# Antibody Fv variants against archaeal ribosomal protein eL18

The target is the large ribosomal subunit protein eL18 from Archaea.

Target sequence: MTRRNDKSNPRLAELIRLLKQTSRENEVEIWSDIASRLEKSRKNYAEVNVSKINRYAQEGETLIVPGKVLGSGVVEAGVTVAALSFSDAAVSKITEAKGQCISIEQLLSQNPKGSRTRILR

Starting design: VH: EVQLVQSGAEVKKPGSSVKVSCKASGYNFIFLLIHWVRQAPGQGLEWIGEIFAGFSFAKYNQKFKDRATLTVDKSTSTAYMELSSLRSEDTAVYYCARAGPGNGPLVFDVWGQGTLVTVSS VL: DIQMTQSPSSVSASVGDRVTITCKASQSVYKYRAWYQQKPGKSPKLLIYKAGILGSGVPSRFSDSGSGTDFTLTISSLQPEDFATYFCQQYLVIPPTFGGGTKVEIK

All structures and effects on binding described here are computed predictions, not measurements.

## The heavy-chain loops and the target's helices

Trial 1 makes the edit HC F31Y in CDR-H1 (HC and LC are the binder's heavy and light chains, each numbered sequentially). It is favored by the calculation and becomes the incumbent, the best design so far and the basis for the next edit. The phenylalanine rests against target T22. Tyrosine keeps that contact, reaches target L18, and hydrogen-bonds to target T22 and E25, while its backbone bonds to target S109. The added hydroxyl probably suits this partly polar helical surface.

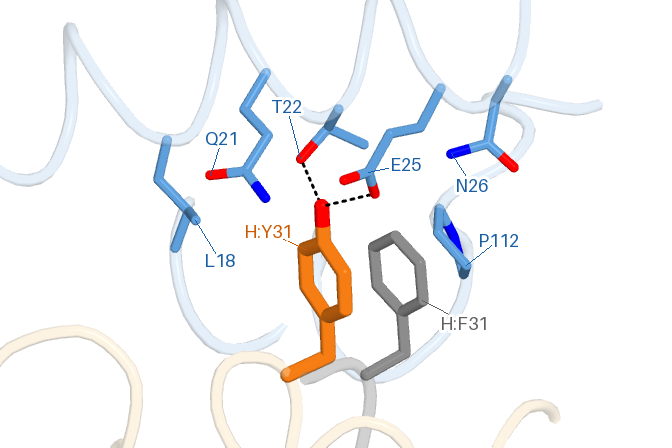
HC F31Y, with the old side chain in gray, the new one in orange, and target residues including L18, T22 and E25 in blue. Throughout, dashed lines are the polar contacts of just the one model drawn; only those that persist from model to model count as bonds in the text.

Trial 2, HC F57D in CDR-H2, comes out far behind in the prediction. The incumbent's ring lies against target R11 and E105, whereas the variant cannot be placed reliably on the target. Aspartate might in principle pair with the arginine, but it likely gives up too much packing surface and brings a negative charge near the glutamate.

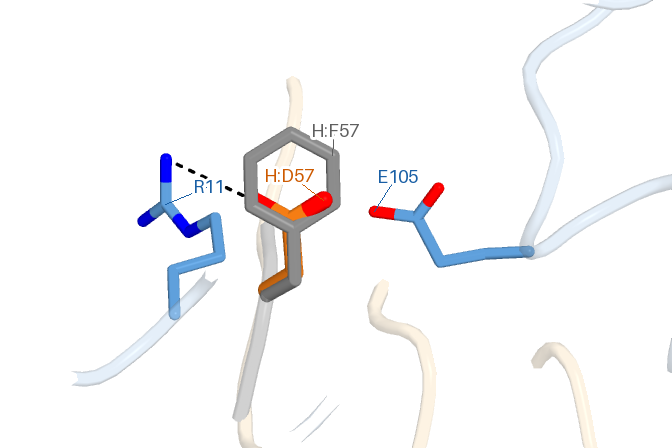
HC F57D beside target R11 and E105.

In trial 3, HC G100L in CDR-H3 is predicted to be strongly deleterious. The glycine backbone hydrogen-bonds to target Q110, and with leucine the modelled complex becomes uncertain. Glycine allows close approach and unusual backbone angles, either of which a bulky side chain could prevent.

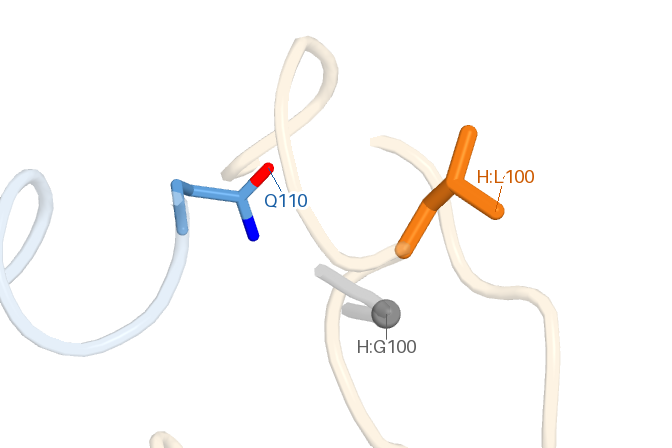
HC G100L overlaid on the earlier design's pose, with target Q110.

Trial 4 places HC F52K in CDR-H2, and the variant underperforms badly in silico. The phenylalanine sits against target L18, E105 and S109; lysine yields no dependable binding geometry. The nearby glutamate might seem to invite a positive charge, but the site appears to depend more on a broad nonpolar face.

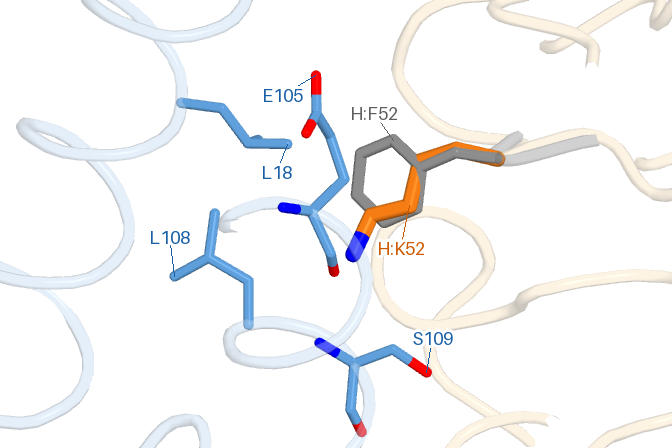
HC F52K superposed on the earlier design's pose, with target L18, E105, L108 and S109.

Trial 5, HC L32A in CDR-H1, comes out ahead in the prediction and joins HC F31Y in the incumbent. The leucine has no consistent contact with the target, and alanine only grazes target S109, so the contacts do not explain the gain. A smaller side chain may help the loop settle.

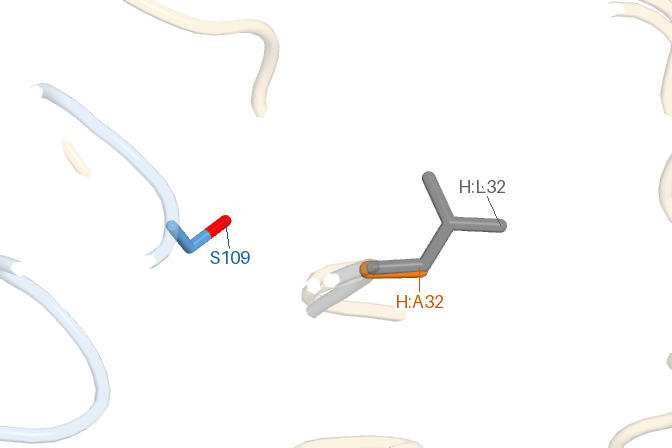
HC L32A near target S109.

## CDR-L1 and CDR-H3

In trial 6, LC Y32W in CDR-L1 is disfavored by the calculation. Tyrosine hydrogen-bonds to the backbone of target K98 and lies along target K98, G99 and Q100, where a loop runs into a strand. Tryptophan still touches the latter two, but loses target K98 and bonds to the backbone of target G99 instead. The backbone hydrogen bond from LC Y91 to target Q100 also disappears. The larger ring, with its differently placed donor, seems a poorer match for this stretch.

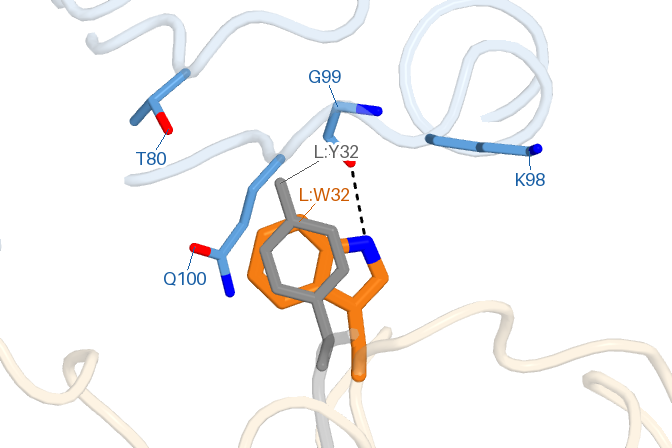
LC Y32W with target T80, K98, G99 and Q100.

Trial 7 introduces HC P105N in CDR-H3 and falls far behind in the prediction. Proline nestles against target Q106 and Q110, while the asparagine variant has no trustworthy placement. Besides supplying that packing, the rigid ring may hold the preceding backbone in position to hydrogen-bond with target Q110.

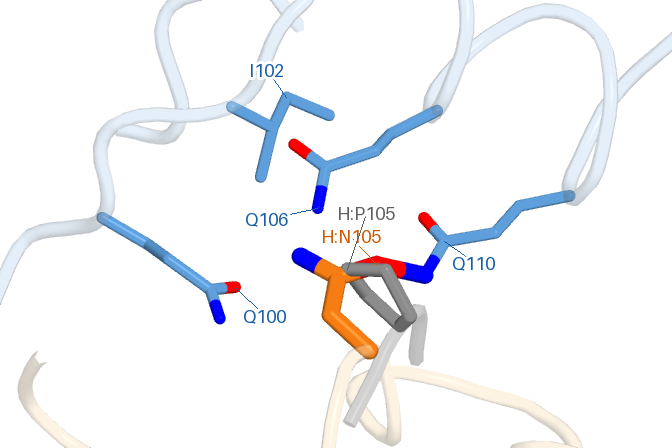
HC P105N overlaid on the earlier design's pose, with target Q100, I102, Q106 and Q110.

## CDR-H1 and CDR-H2 around target L18

Trial 8, HC Y31S, is strongly disfavored by the calculation. Tyrosine hydrogen-bonds to target T22 and E25, but serine merely brushes target S109, presumably because its hydroxyl cannot reach as far. Other contacts shift too: HC F55 leaves target L15 and E105 and picks up target P10, and LC Y32 loses target G99. A new salt bridge between HC K74 and target E14 does not rescue the variant.

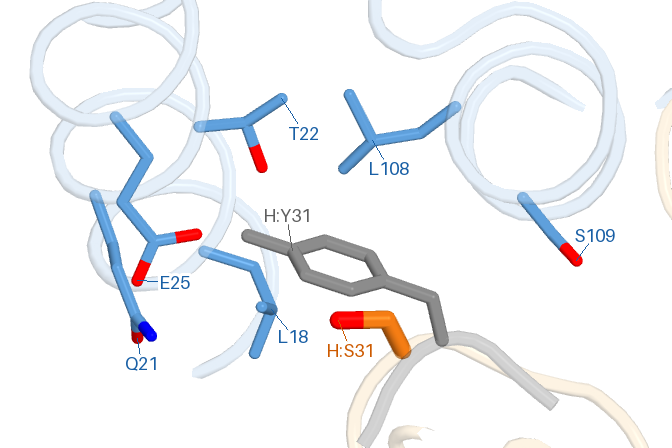
HC Y31S with target residues including L18, T22, E25 and S109.

With HC F55I in CDR-H2, trial 9 outperforms the incumbent in silico, and the edit is carried forward. Phenylalanine contacts target R11, E14, L15, L18 and E105, and isoleucine retains all but R11. No new partner accounts for the gain, though a compact, branched side chain may fit more comfortably against the target's leucines.

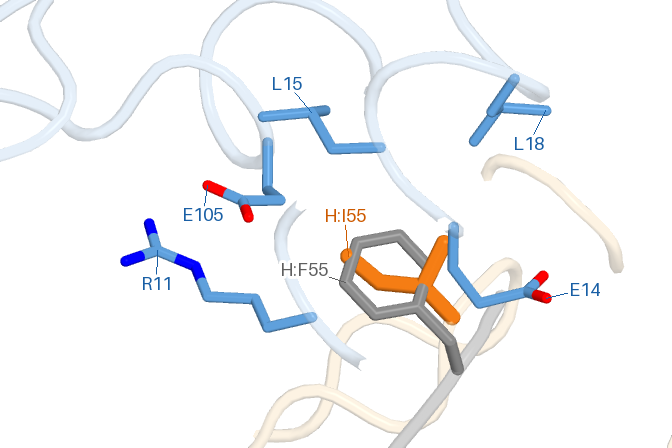
HC F55I among target R11, E14, L15, L18 and E105.

Trial 10 restores a starting residue through HC Y31F, which is predicted to be deleterious. Phenylalanine stays against target T22 and gains a backbone hydrogen bond to target S109, but loses the packing with target L18 and the hydrogen bonds to target T22 and E25. LC Y32 also parts from target G99. Because the two side chains differ only by a hydroxyl, this supports the reading of trial 1 in a new background.

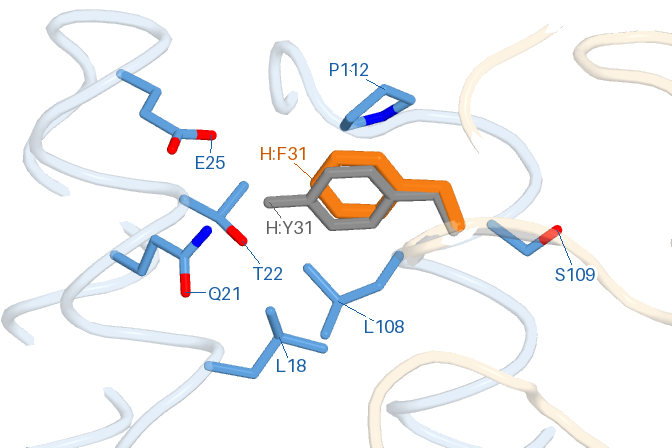
HC Y31F with target residues including L18, T22, E25 and S109.

In trial 11, HC F52R underperforms in silico by a wide margin. Where phenylalanine covers target L18, E105 and S109, arginine leaves the arrangement of the complex in doubt. Its flat guanidinium group fares much as lysine's amine does, suggesting that a flexible, charged side chain cannot stand in for this hydrophobic ring.

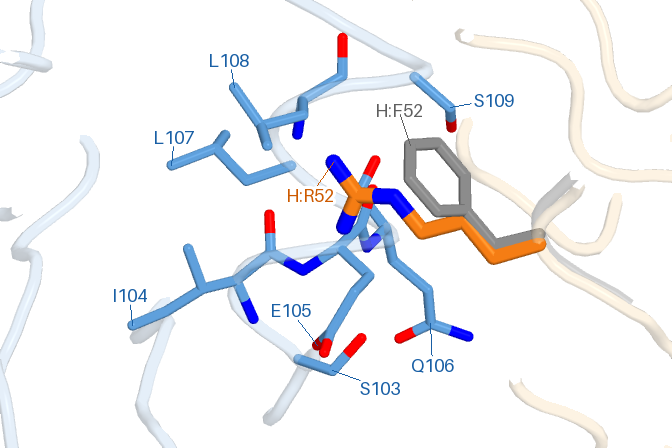
HC F52R superposed on the earlier design's pose, with target S103 through S109.

## The loops facing target T95 to Q110

Trial 12, LC Y32H, comes out behind in the prediction. Histidine keeps the contact with target Q100, but lacks tyrosine's packing against target K98 and G99 and its hydrogen bond to the target K98 backbone. With both a smaller and a larger ring disfavored, tyrosine's length and hydroxyl position probably matter more than aromatic character alone.

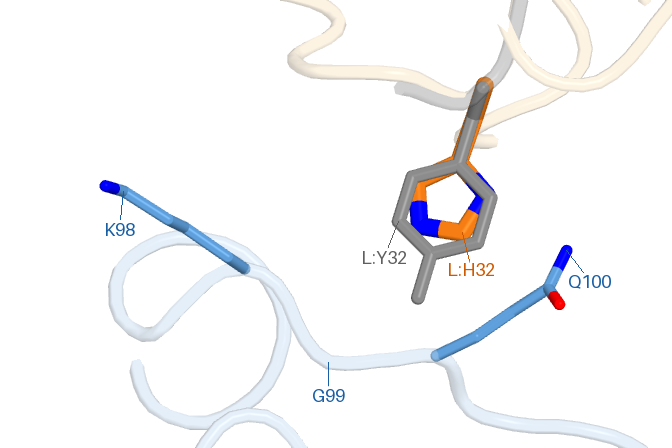
LC Y32H alongside target K98, G99 and Q100.

For trial 13, the edit is HC N103S in CDR-H3, and it is predicted to be neutral, so the incumbent stands. Both residues hydrogen-bond to target Q110 through their backbone, which may be why the side-chain swap matters little. The backbone bond from HC A99 to target Q110 is lost without evident cost.

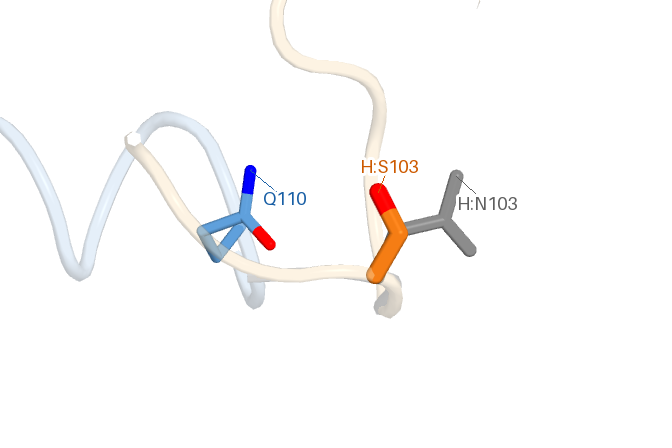
HC N103S next to target Q110.

Trial 14 makes LC L92T in CDR-L3, which comes out about level in the prediction and is not kept. Leucine and threonine both lean on target T95, a contact that apparently tolerates a smaller, more polar residue. The LC Y91 backbone bond to target Q100 disappears here too, so its loss alone is unlikely to explain trial 6.

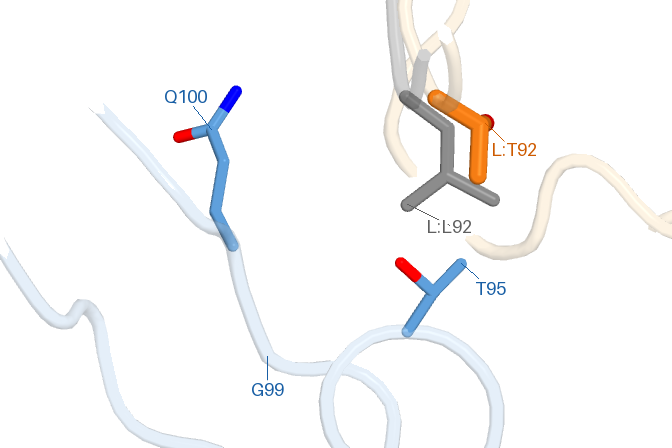
LC L92T with target T95, G99 and Q100.

## Aromatic positions in CDR-H1 and CDR-H2

Trial 15 applies HC Y31S to the incumbent that now carries HC F55I, and it is heavily disfavored by the calculation. Tyrosine's packing against target L18 and T22 and its hydrogen bonds to target T22 and E25 give way to glancing contact with target L108 and S109. The wider rearrangement of trial 8 does not recur, which points to the missing tyrosine as the main cause in both trials.

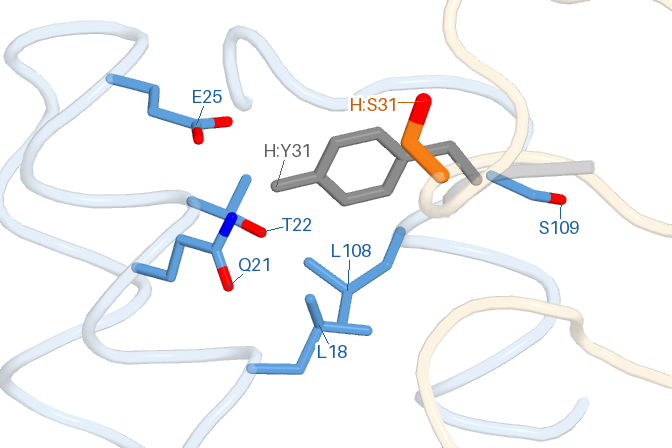
HC Y31S with target residues including T22, E25, L108 and S109.

In trial 16, HC F57Y performs about the same as the incumbent in silico and is not carried forward. Either ring lies against target R11 and E105, and the hydroxyl adds no hydrogen bond to the target. Taken with the aspartate result, this suggests that the ring's surface is what counts here.

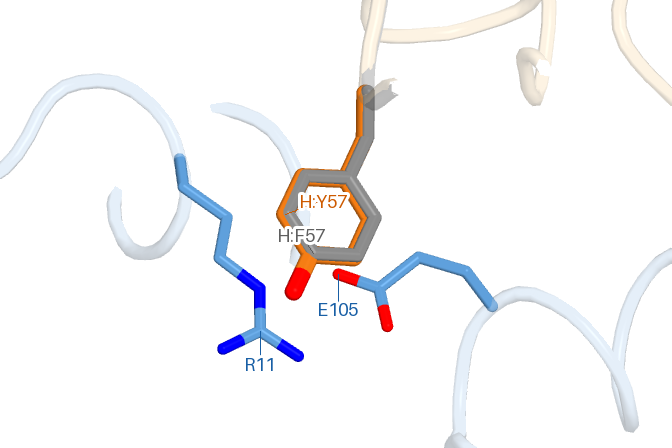
HC F57Y beside target R11 and E105.

## The whole interface

The best design overall carries HC F31Y, HC L32A and HC F55I, with the light chain unchanged. It comes out far ahead of the starting design in the prediction, and its interface is modelled with confidence.

Final design: VH: EVQLVQSGAEVKKPGSSVKVSCKASGYNFIYALIHWVRQAPGQGLEWIGEIFAGISFAKYNQKFKDRATLTVDKSTSTAYMELSSLRSEDTAVYYCARAGPGNGPLVFDVWGQGTLVTVSS VL: DIQMTQSPSSVSASVGDRVTITCKASQSVYKYRAWYQQKPGKSPKLLIYKAGILGSGVPSRFSDSGSGTDFTLTISSLQPEDFATYFCQQYLVIPPTFGGGTKVEIK

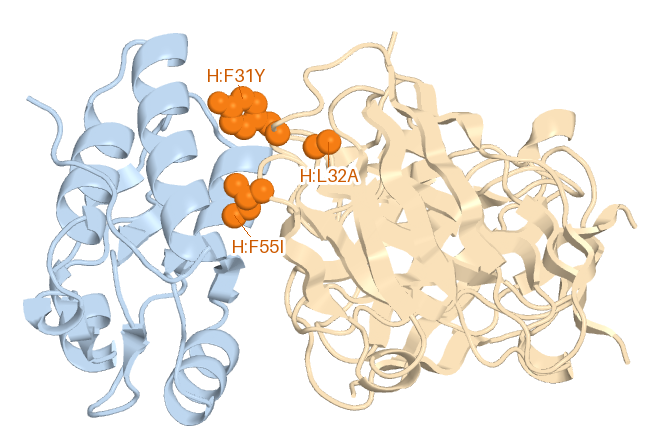
The final complex, with the target in pale blue, the binder in pale orange, and the side chains that differ from the start as orange spheres.

On the target's helices, the predictions favor hydrophobic packing joined to a well-placed hydroxyl. HC 31 does best as tyrosine, which covers target L18 and T22 and hydrogen-bonds to target T22 and E25. The calculation also prefers phenylalanine at HC 52, isoleucine over phenylalanine at HC 55, and either phenylalanine or tyrosine at HC 57. Alanine is favored over leucine at HC 32, for reasons the contacts leave open.

Around target Q110, the modelled interface relies on the CDR-H3 backbone, and the predictions favor keeping HC G100 and HC P105. Along the target's E96 to Q100 stretch, LC Y30 (not varied here) and LC Y32 hydrogen-bond to the target backbone, with tyrosine the best residue tried at LC 32. Serine at HC 103 and threonine at LC 92 are tolerated without gain.

The predictions argue against trading the CDR-H2 rings at HC 52 and HC 57 for charged residues, even with an opposite charge nearby. They also disfavor adding bulk at HC 100, removing the hydroxyl or the ring at HC 31, and changing the ring size at LC 32.